Mutational analysis of a minibinder against LGG-2

The target was the Caenorhabditis elegans protein LGG-2, with the sequence: MSGNRGGSYISGIVPSFKERRPFHERQKDVEEIRSQQPNKVPVIIERFDGERSLPLMDRCKFLVPEHITVAELMSIVRRRLQLHPQQAFFLLVNERSMVSNSMSMSNLYSQERDPDGFVYMVYTSQPAFG

The starting design, and initial reference, was a 76-residue minibinder: EAEIEAEAERILAAAARRFREYRRRGLPAAAFLQELYDELGEWDDVASGRPTATGLSPEEIERRRREAIRRWLRRR

Backbone model:
């Protein structure tokens, strides 16, 4: 046995965007979209690796108007996931911290963008993993 | 016309092989779709709720889609 126990949630079972796509390709994605839609922020939104109750989305690349807030983005992602209003849902930026819900996406981009040009977020039902 | 149909069949076959690989690894269908949409250059445009292309002409988008799929085929 290759160490599979209790199901199919072994570490690395769902490859992350950075694992699927080389750095140069990620930079090219950002350069192309930013040249065409400069008033939008490129964001990667993925499920936190330890998450057990929230579904996996079928897309991870998001194009977000720069003037909306993190709170507004959270509402949009809730709708994509079809979450009940009472379900716990949190977005973490760069796997480290929650940001202010009132922060605009343009400010977030200037402060938190990755070297490849994306802003990376993960969603989770449990903020204690942060 | 026949050349276009042959290309479409190759693309569909490659996608099916890749999906079966995901299934064999125990990965969910959503994970396969994430990879597929990355290769096709698709974004979730949150304002519209619809996929968006990069603003390129339809011809250039189609050319890039074909190239992305050929790259995908060559990974095997």
């Amino acid at each position: 046995m290759s160490g599979n126990r209790g199901g199919s949630y072994i570490s690395g079972i769902v490859p992350s965007f950075k694992e699927r796509r080389p750095f140069h390709e990620r930079q090219k994605d950002v350069e192309e979209i930013r040249s065409q839609q400069p008033n939008k922020v490129p964001v990667i939104i993925e499920r936190f690796d330890g998450e057990r109750s929230l579904p996996l989305m079928d897309r991870c690349k998001f194009l977000v108007p720069e003037h909306i807030t993190v709170a507004e983005l959270m509402s949009i992602v809730r709708r994509r996931l079809q979450l009940h209003p009472q379900q716990a849902f949190f977005l973490l930026v760069n796997e480290r911290s929650m940001v202010s819900n009132s922060m605009s996406m343009s400010n977030l981009y200037s402060q938190e963008r990755d070297p490849d040009g994306f802003v990376y977020m993960v969603y989770t039902s449990q903020p204690a993993f942060g | 016309e026949a050349e276009i149909e042959a290309e479409a069949e190759r693309i569909l076959a490659a996608a099916a092989r890749r999906f079966r690989e995901y299934r064999r690894r125990g990965l969910p269908a959503a994970a396969f779709l994430q990879e597929l949409y990355d290769e096709l250059g698709e974004w979730d445009d949150v304002a519209s709720g619809r996929p968006t292309a990069t603003g390129l002409s339809p011809e250039e988008i189609e050319r890039r889609r074909r190239e992305a799929i050929r790259r995908w085929l060559r990974r095997r």

Every structure and binding outcome described here was predicted by computation rather than measured.

The first mutant combined Gln34→Asp and Tyr37→Ala in the binder's second helix. Gln34 had hydrogen-bonded to the target's Arg20 and Met57 backbone, and both residues had rested against target Asp58 and Arg59. In short, binding was likely unchanged, and the reference was kept. Asp34 formed a salt bridge with target Arg20, while the small Ala37 no longer reached Asp58, so a gain may have offset a loss.

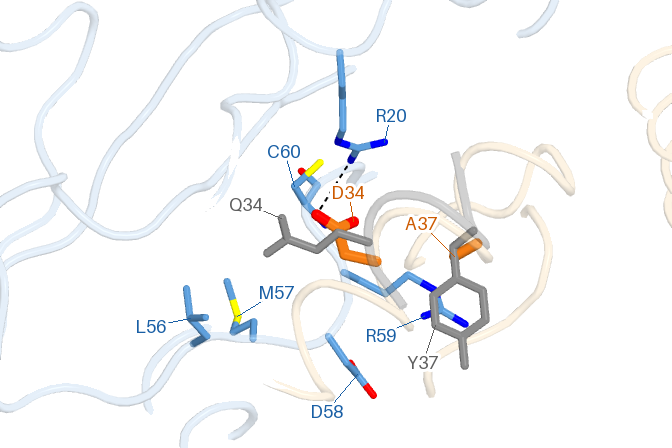
Gln34→Asp and Tyr37→Ala near target Arg20, Asp58 and Arg59, with old side chains gray, new ones orange and target residues blue. Here and below, any dashes link polar atoms that lie close in one sampled model; the discussion ignores those that don't recur across predictions.

Glu42→Trp, in the binder's loop, was paired with Arg64→Lys in its third helix. Glu42 had grazed target Arg59 and Lys61, and Arg64 had formed a salt bridge with target Glu32. Predicted affinity fell sharply, and both mutations were discarded. The binder could not be placed reliably, so no contacts explained the decline, although a bulky indole may suit those basic neighbours less than a carboxylate.

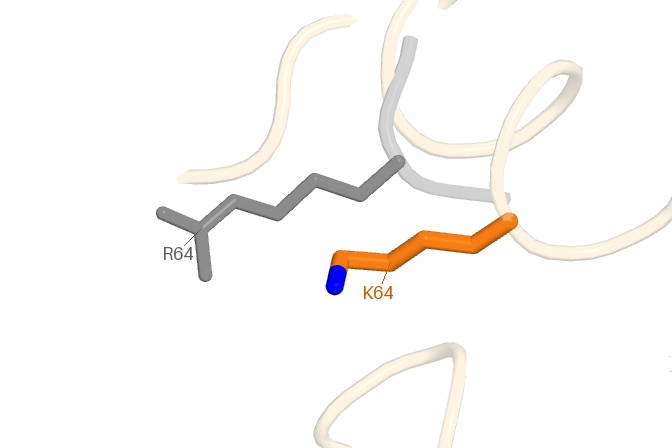
Arg64→Lys, with the old binder superimposed on the new pose and no target residue near enough to draw.

Leu27→Met and Pro28→His altered two binder loop residues that had lain against target Val14. Computed binding strength seemed level with the reference, which was retained. In a shifted pose, Met27 made only glancing contact, while His28 hydrogen-bonded to the backbone of target Ile10 and Ile13. Contacts lost at target Asp58 may have cancelled these additions.

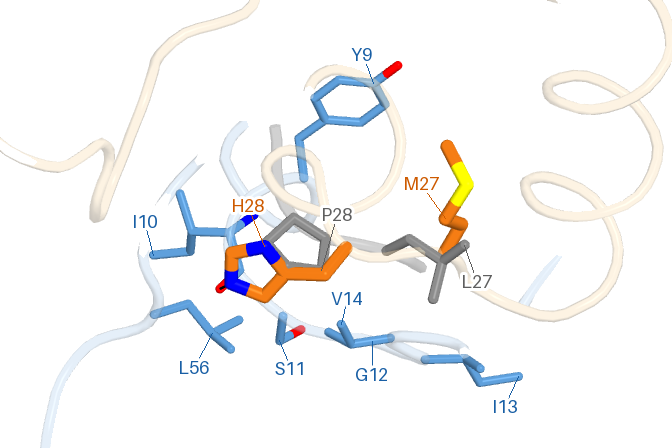
Leu27→Met and Pro28→His beside target Tyr9 to Val14 and Leu56.

Gly41→Gln and Thr52→Leu changed loop positions at the margin of the interface, the former brushing target Lys61 and the latter target Gln37 and Leu63. Owing to this pair, the modelled complex weakened greatly, and neither was kept. No dependable pose emerged. The loop may need the backbone freedom of glycine, but the two effects were not separated.

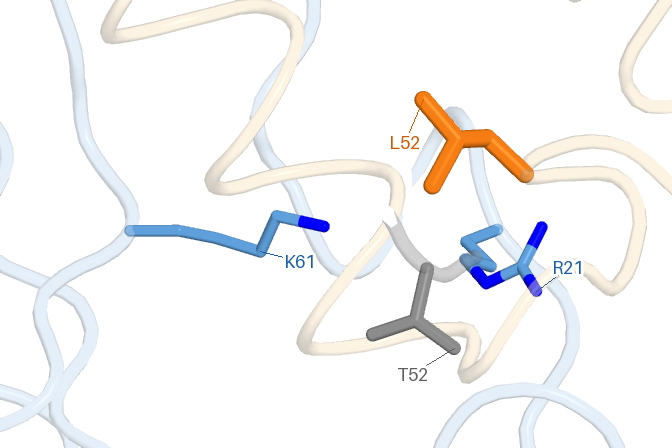
Thr52→Leu with target Arg21 and Lys61, the old binder superimposed on the new pose.

Tyr37→Leu was combined with Arg71→Glu in the third helix. Tyr37 had contacted target Asp58 and Arg59, and Arg71 had sat near the like charge of target Arg21. This mutant looked like a step backward in the prediction and was dropped. Leu37 touched only Arg59, Glu71 found no stable partner, and the shifted binder lost contacts with target Val14, Phe17 and Leu56. Lost packing presumably outweighed any relief from repulsion.

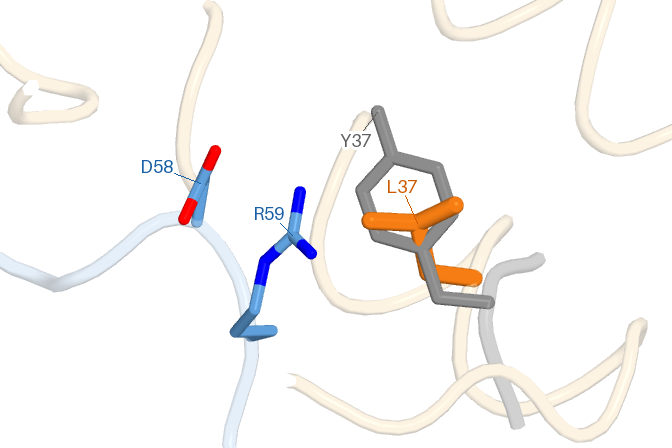
Tyr37→Leu beside target Asp58 and Arg59.

Ala31→Arg and Leu33→Phe enlarged second-helix residues that had touched target Val14 and Asp58, respectively. With both in place, the binder was predicted to match the reference, which stood. Each kept its partner, and Arg31 added a hydrogen bond to the backbone of target Ile13. Neighbouring binder residues lost packing, perhaps balancing that gain.

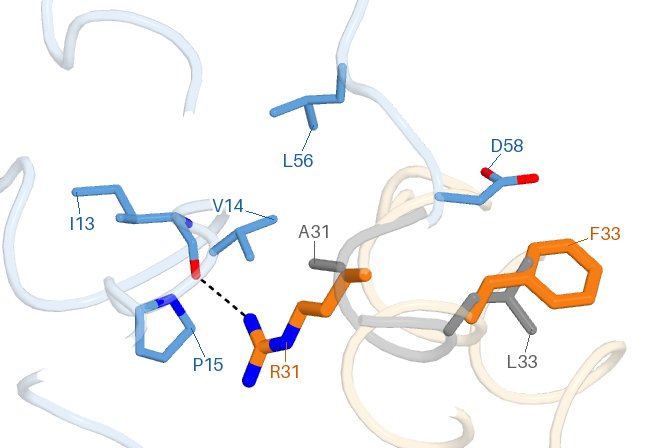
Ala31→Arg and Leu33→Phe near target Ile13, Val14 and Asp58.

Gln34→Asp was next paired with Trp72→Tyr. Gln34 had hydrogen-bonded to target Arg20 and Met57, whereas Trp72, in the third helix, had no persistent contact. In brief, binding was likely slightly better, and this mutant became the reference. The pose shifted, and Asp34 formed a salt bridge with target Arg20 and a hydrogen bond to the Cys60 backbone, while Tyr72 stayed unengaged. Charge pairing was a plausible cause, though Asp34 was never introduced alone.

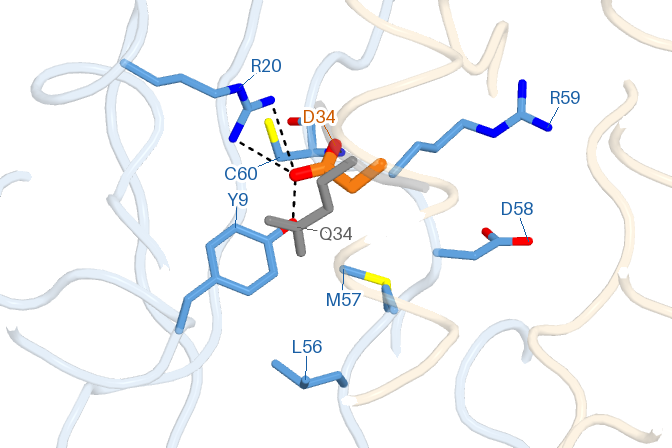
Gln34→Asp among target Arg20, Asp58, Arg59 and Cys60.

Arg50→Asn and Thr52→Ala replaced loop residues that had both skimmed target Arg80, with Thr52 also near target Asp58 and Gln82. Predicted affinity was maintained, and the reference did not change. Asn50 settled against Arg80 and Ala52 against Gln82. Removing a positive charge near an arginine could have helped, but binder Glu42 lost a salt bridge with target Arg59.

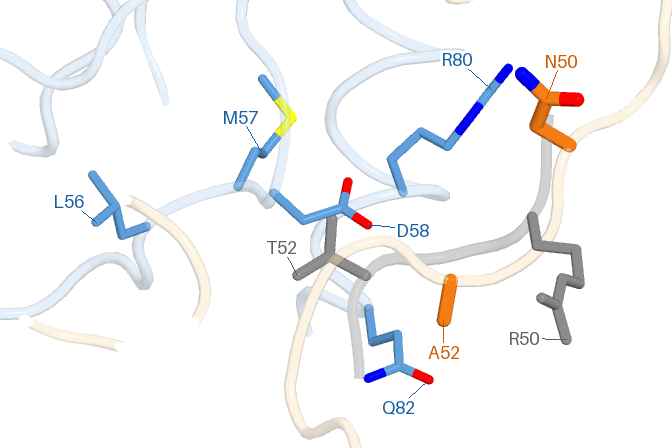
Arg50→Asn and Thr52→Ala near target Asp58, Arg80 and Gln82.

Arg50→Asn then appeared with Leu56→Ala. In the binder's loop, Arg50 had lightly touched target Arg80, and Leu56 had no regular partner. Modelled binding strength seemed slightly lower than for the reference, and the pair was set aside. Asn50 remained marginal and Ala56 unengaged. Contacts lost with target Asp58 and Arg59 suggested an indirect effect.

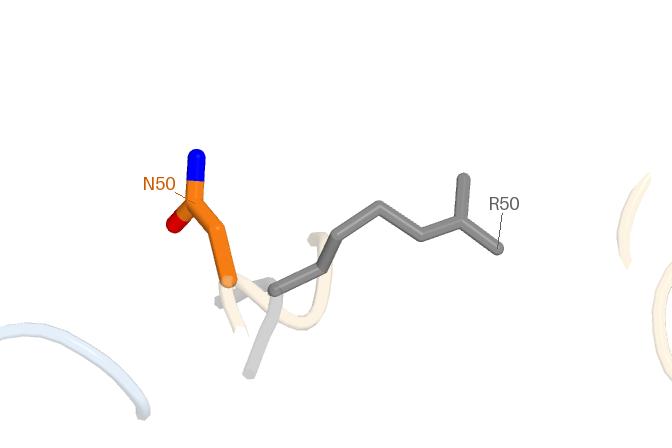
Arg50→Asn, with no target residue near enough to draw.

Asp34→Tyr was tested with Thr52→Ser. Asp34 had bonded to target Arg20, Asp58 and Cys60, while Thr52 had only fringe contacts. Owing to these mutations, the complex was predicted to weaken, and neither was adopted. Tyr34 spread across target Val14, Arg20 and Met57 to Arg59, and Ser52 met target Arg80. The ring's broader packing apparently could not replace the salt bridge and the bond to Cys60.

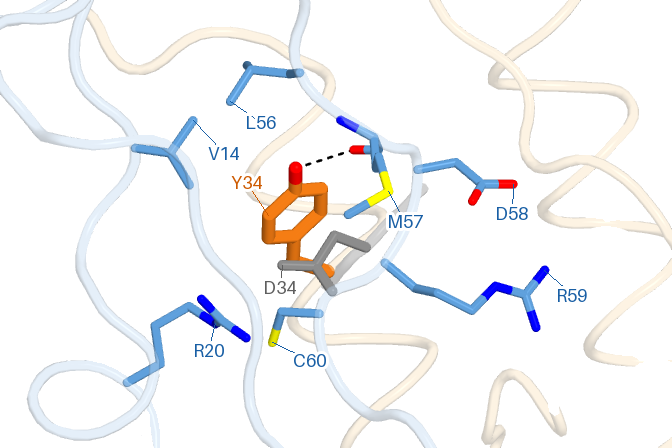
Asp34→Tyr among target Val14, Arg20 and Leu56 to Cys60.

Another mutant joined Arg50→Asn to Arg65→Leu. Arg50 had scarcely reached target Arg80, and Arg65, in the third helix, had no lasting contact. The prediction indicated a large improvement, and this mutant became the reference. Asn50 made a backbone hydrogen bond with target Arg80, and binder Thr54 gained one with target Gln82, while Leu65 stayed off the interface. Since Asn50 had brought no gain in its earlier pairings, Leu65 or the combination probably mattered, perhaps by steadying the binder or reducing its positive charge.

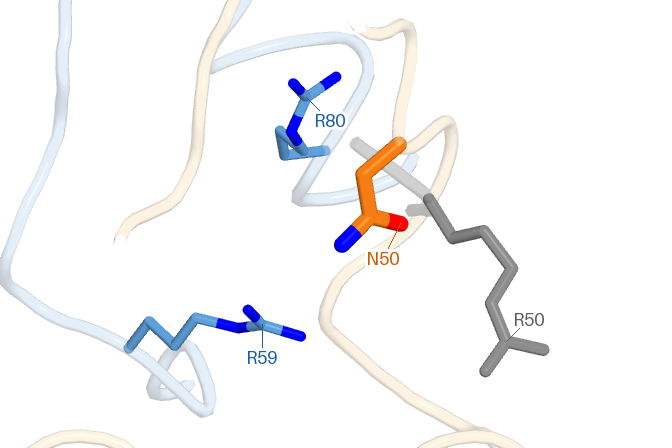
Arg50→Asn with target Arg59 and Arg80.

The reversion Asp34→Gln was coupled with Tyr37→Phe. Asp34 had paired with target Arg20, and Tyr37 had leaned on target Arg59. With these in place, the binder was expected to underperform the reference, which was retained. Gln34 bonded to the backbone of target Met57 but engaged neither Arg20 nor Cys60, whereas Phe37 covered target Asp58 and Arg59. With aromatic packing preserved, the missing carboxylate was the likelier cause.

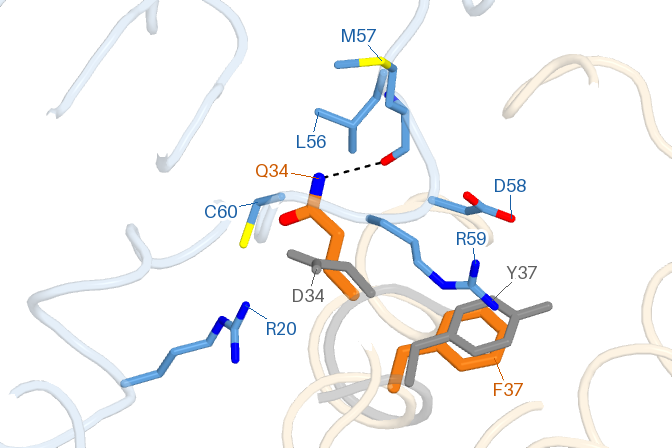
Asp34→Gln and Tyr37→Phe near target Arg20 and Leu56 to Cys60.

Val46→Phe and Pro51→Gln both lay in the binder's loop. Val46 had nestled among target Phe62, Val64, Pro65 and Ile76, its backbone bonded to that of Leu63, and Pro51 had grazed target Arg80. In short, binding was likely worse, and the mutant was discarded. Phe46 reached target Leu73 and Arg80 but lost Val64, Pro65 and the Leu63 bond, while Gln51 met target Gln82. Binder Asp45 also lost its salt bridge with target Lys40, suggesting that the large ring had displaced this segment.

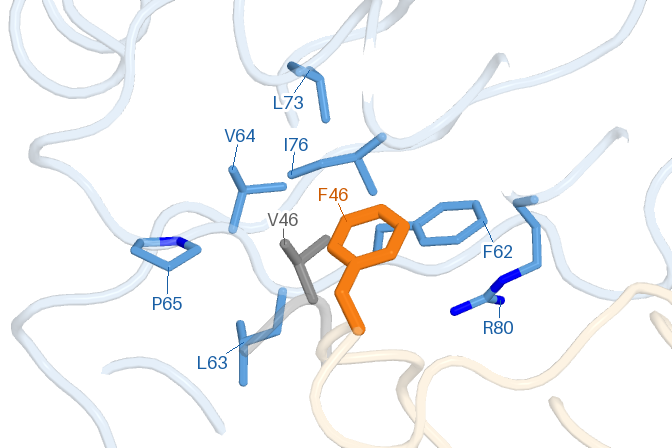
Val46→Phe among target Phe62 to Pro65, Leu73, Ile76 and Arg80.

Pro51→Val and Thr52→Pro moved the proline one place along the loop. Pro51 had made faint contact with target Arg80, and Thr52 had rested on target Gln82. Predicted affinity increased slightly, and both mutations entered the reference. Val51 and binder Gly49 gained backbone hydrogen bonds with Arg80, and Pro52 kept the Gln82 contact. The relocated proline may have shaped the backbone more favourably around the arginine.

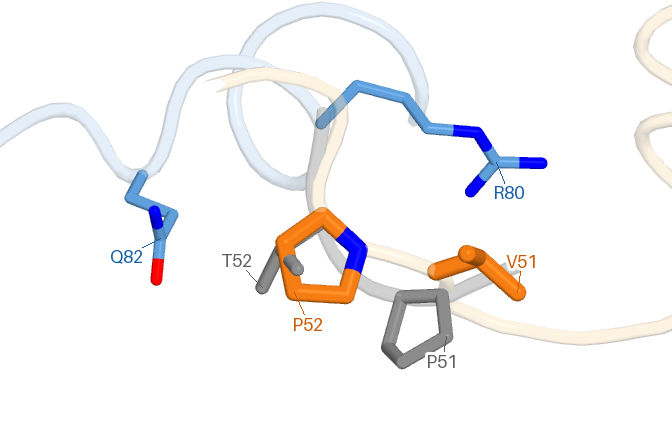
Pro51→Val and Thr52→Pro beside target Arg80 and Gln82.

Asp45→Ser and Ala53→Leu followed in the same loop. Asp45 had paired with target Lys40, and Ala53 had touched target Met57 and Arg80, with backbone bonds to Asp58 and Arg80. Computed binding strength seemed level with the reference, so neither was carried forward. Leu53 kept those bonds and also reached target Arg59 and Phe62, but Ser45 gave up the salt bridge and binder Val46 lost some packing. These effects may have cancelled.

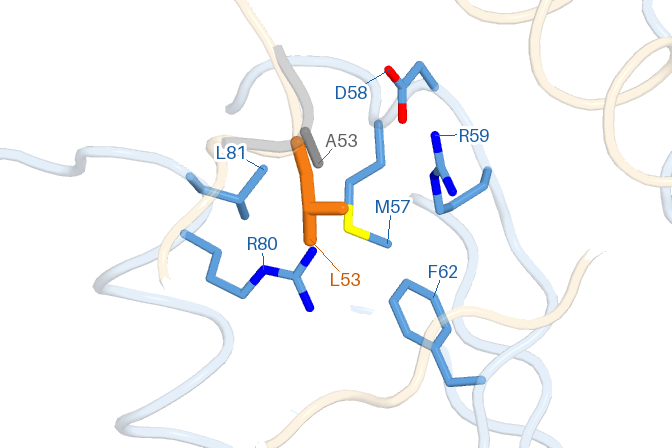
Ala53→Leu among target Met57, Arg59, Phe62 and Arg80.

Tyr37→Glu was combined with Thr54→Asn. Tyr37 had lain against target Arg59, and loop residue Thr54 had touched target Pro55 and made a backbone hydrogen bond with Gln82. Owing to this pair, the modelled complex weakened, and the reference stood. Glu37 formed a salt bridge with Arg59, but Asn54 retained little contact, and binder Gly49 and Ala53 lost bonds to target Arg80 and Asp58, respectively. Loosening of the loop probably outweighed the new charge pair.

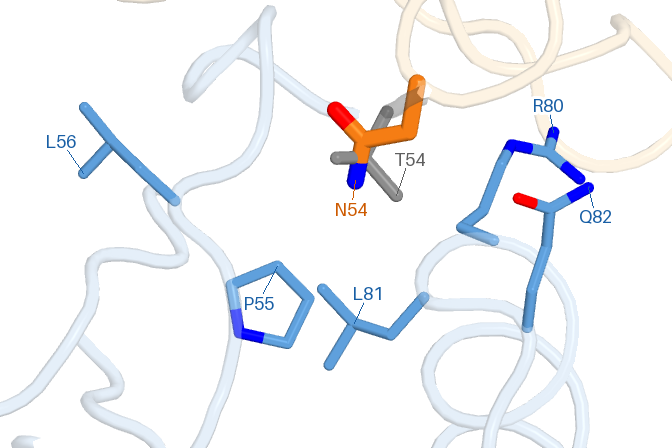
Thr54→Asn near target Pro55, Leu56 and Gln82.

The best design overall carried Gln34→Asp, Arg50→Asn, Pro51→Val, Thr52→Pro, Arg65→Leu and Trp72→Tyr. It was predicted to bind far better than the starting design, with a confidently modelled interface.

Its sequence was: EAEIEAEAERILAAAARRFREYRRRGLPAAAFLDELYDELGEWDDVASGNVPATGLSPEEIERRLREAIRRYLRRR

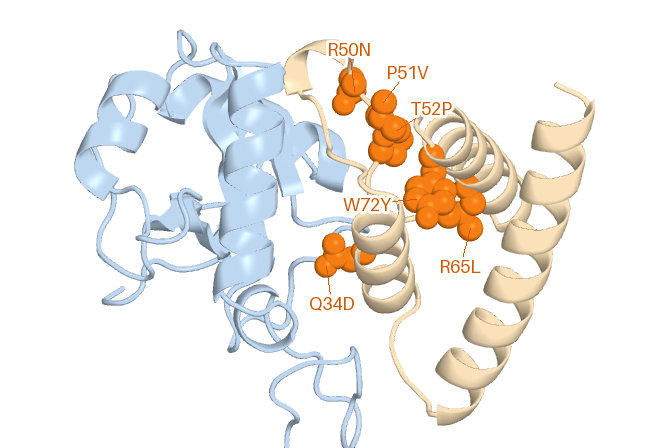
The final complex, with the target pale blue, the binder pale orange and side chains that differ from the start as orange spheres.

Taken together, the predictions favoured a binder anchored by its long loop. Binder Trp43, never mutated, sat in a largely hydrophobic site including target Ile33, Pro42, Leu63 and Phe118. Binder Asp44 and Val46 paired with the target backbone, and Asp44 and Asp45 met target Arg80 and Lys40, although Asp45 could be replaced when Leu53 was present. Position 46 appeared to need a compact hydrophobic side chain. In the second helix, the favoured designs offered Asp34 and Asp38 to target Arg20 and kept Tyr37 against target Arg59.

The predictions also favoured a binder segment from Gly49 to Thr54 that made backbone hydrogen bonds with target Asp58, Arg80 and Gln82, with proline at 52 and neutral residues at 50 and 65 together. They disfavoured mutants that removed the carboxylate at 34, put phenylalanine at 46 or replaced Tyr37 along with Thr54, and most strongly those with larger residues at 41 or 42. Because mutations always came in pairs, these preferences for single positions remained inferences.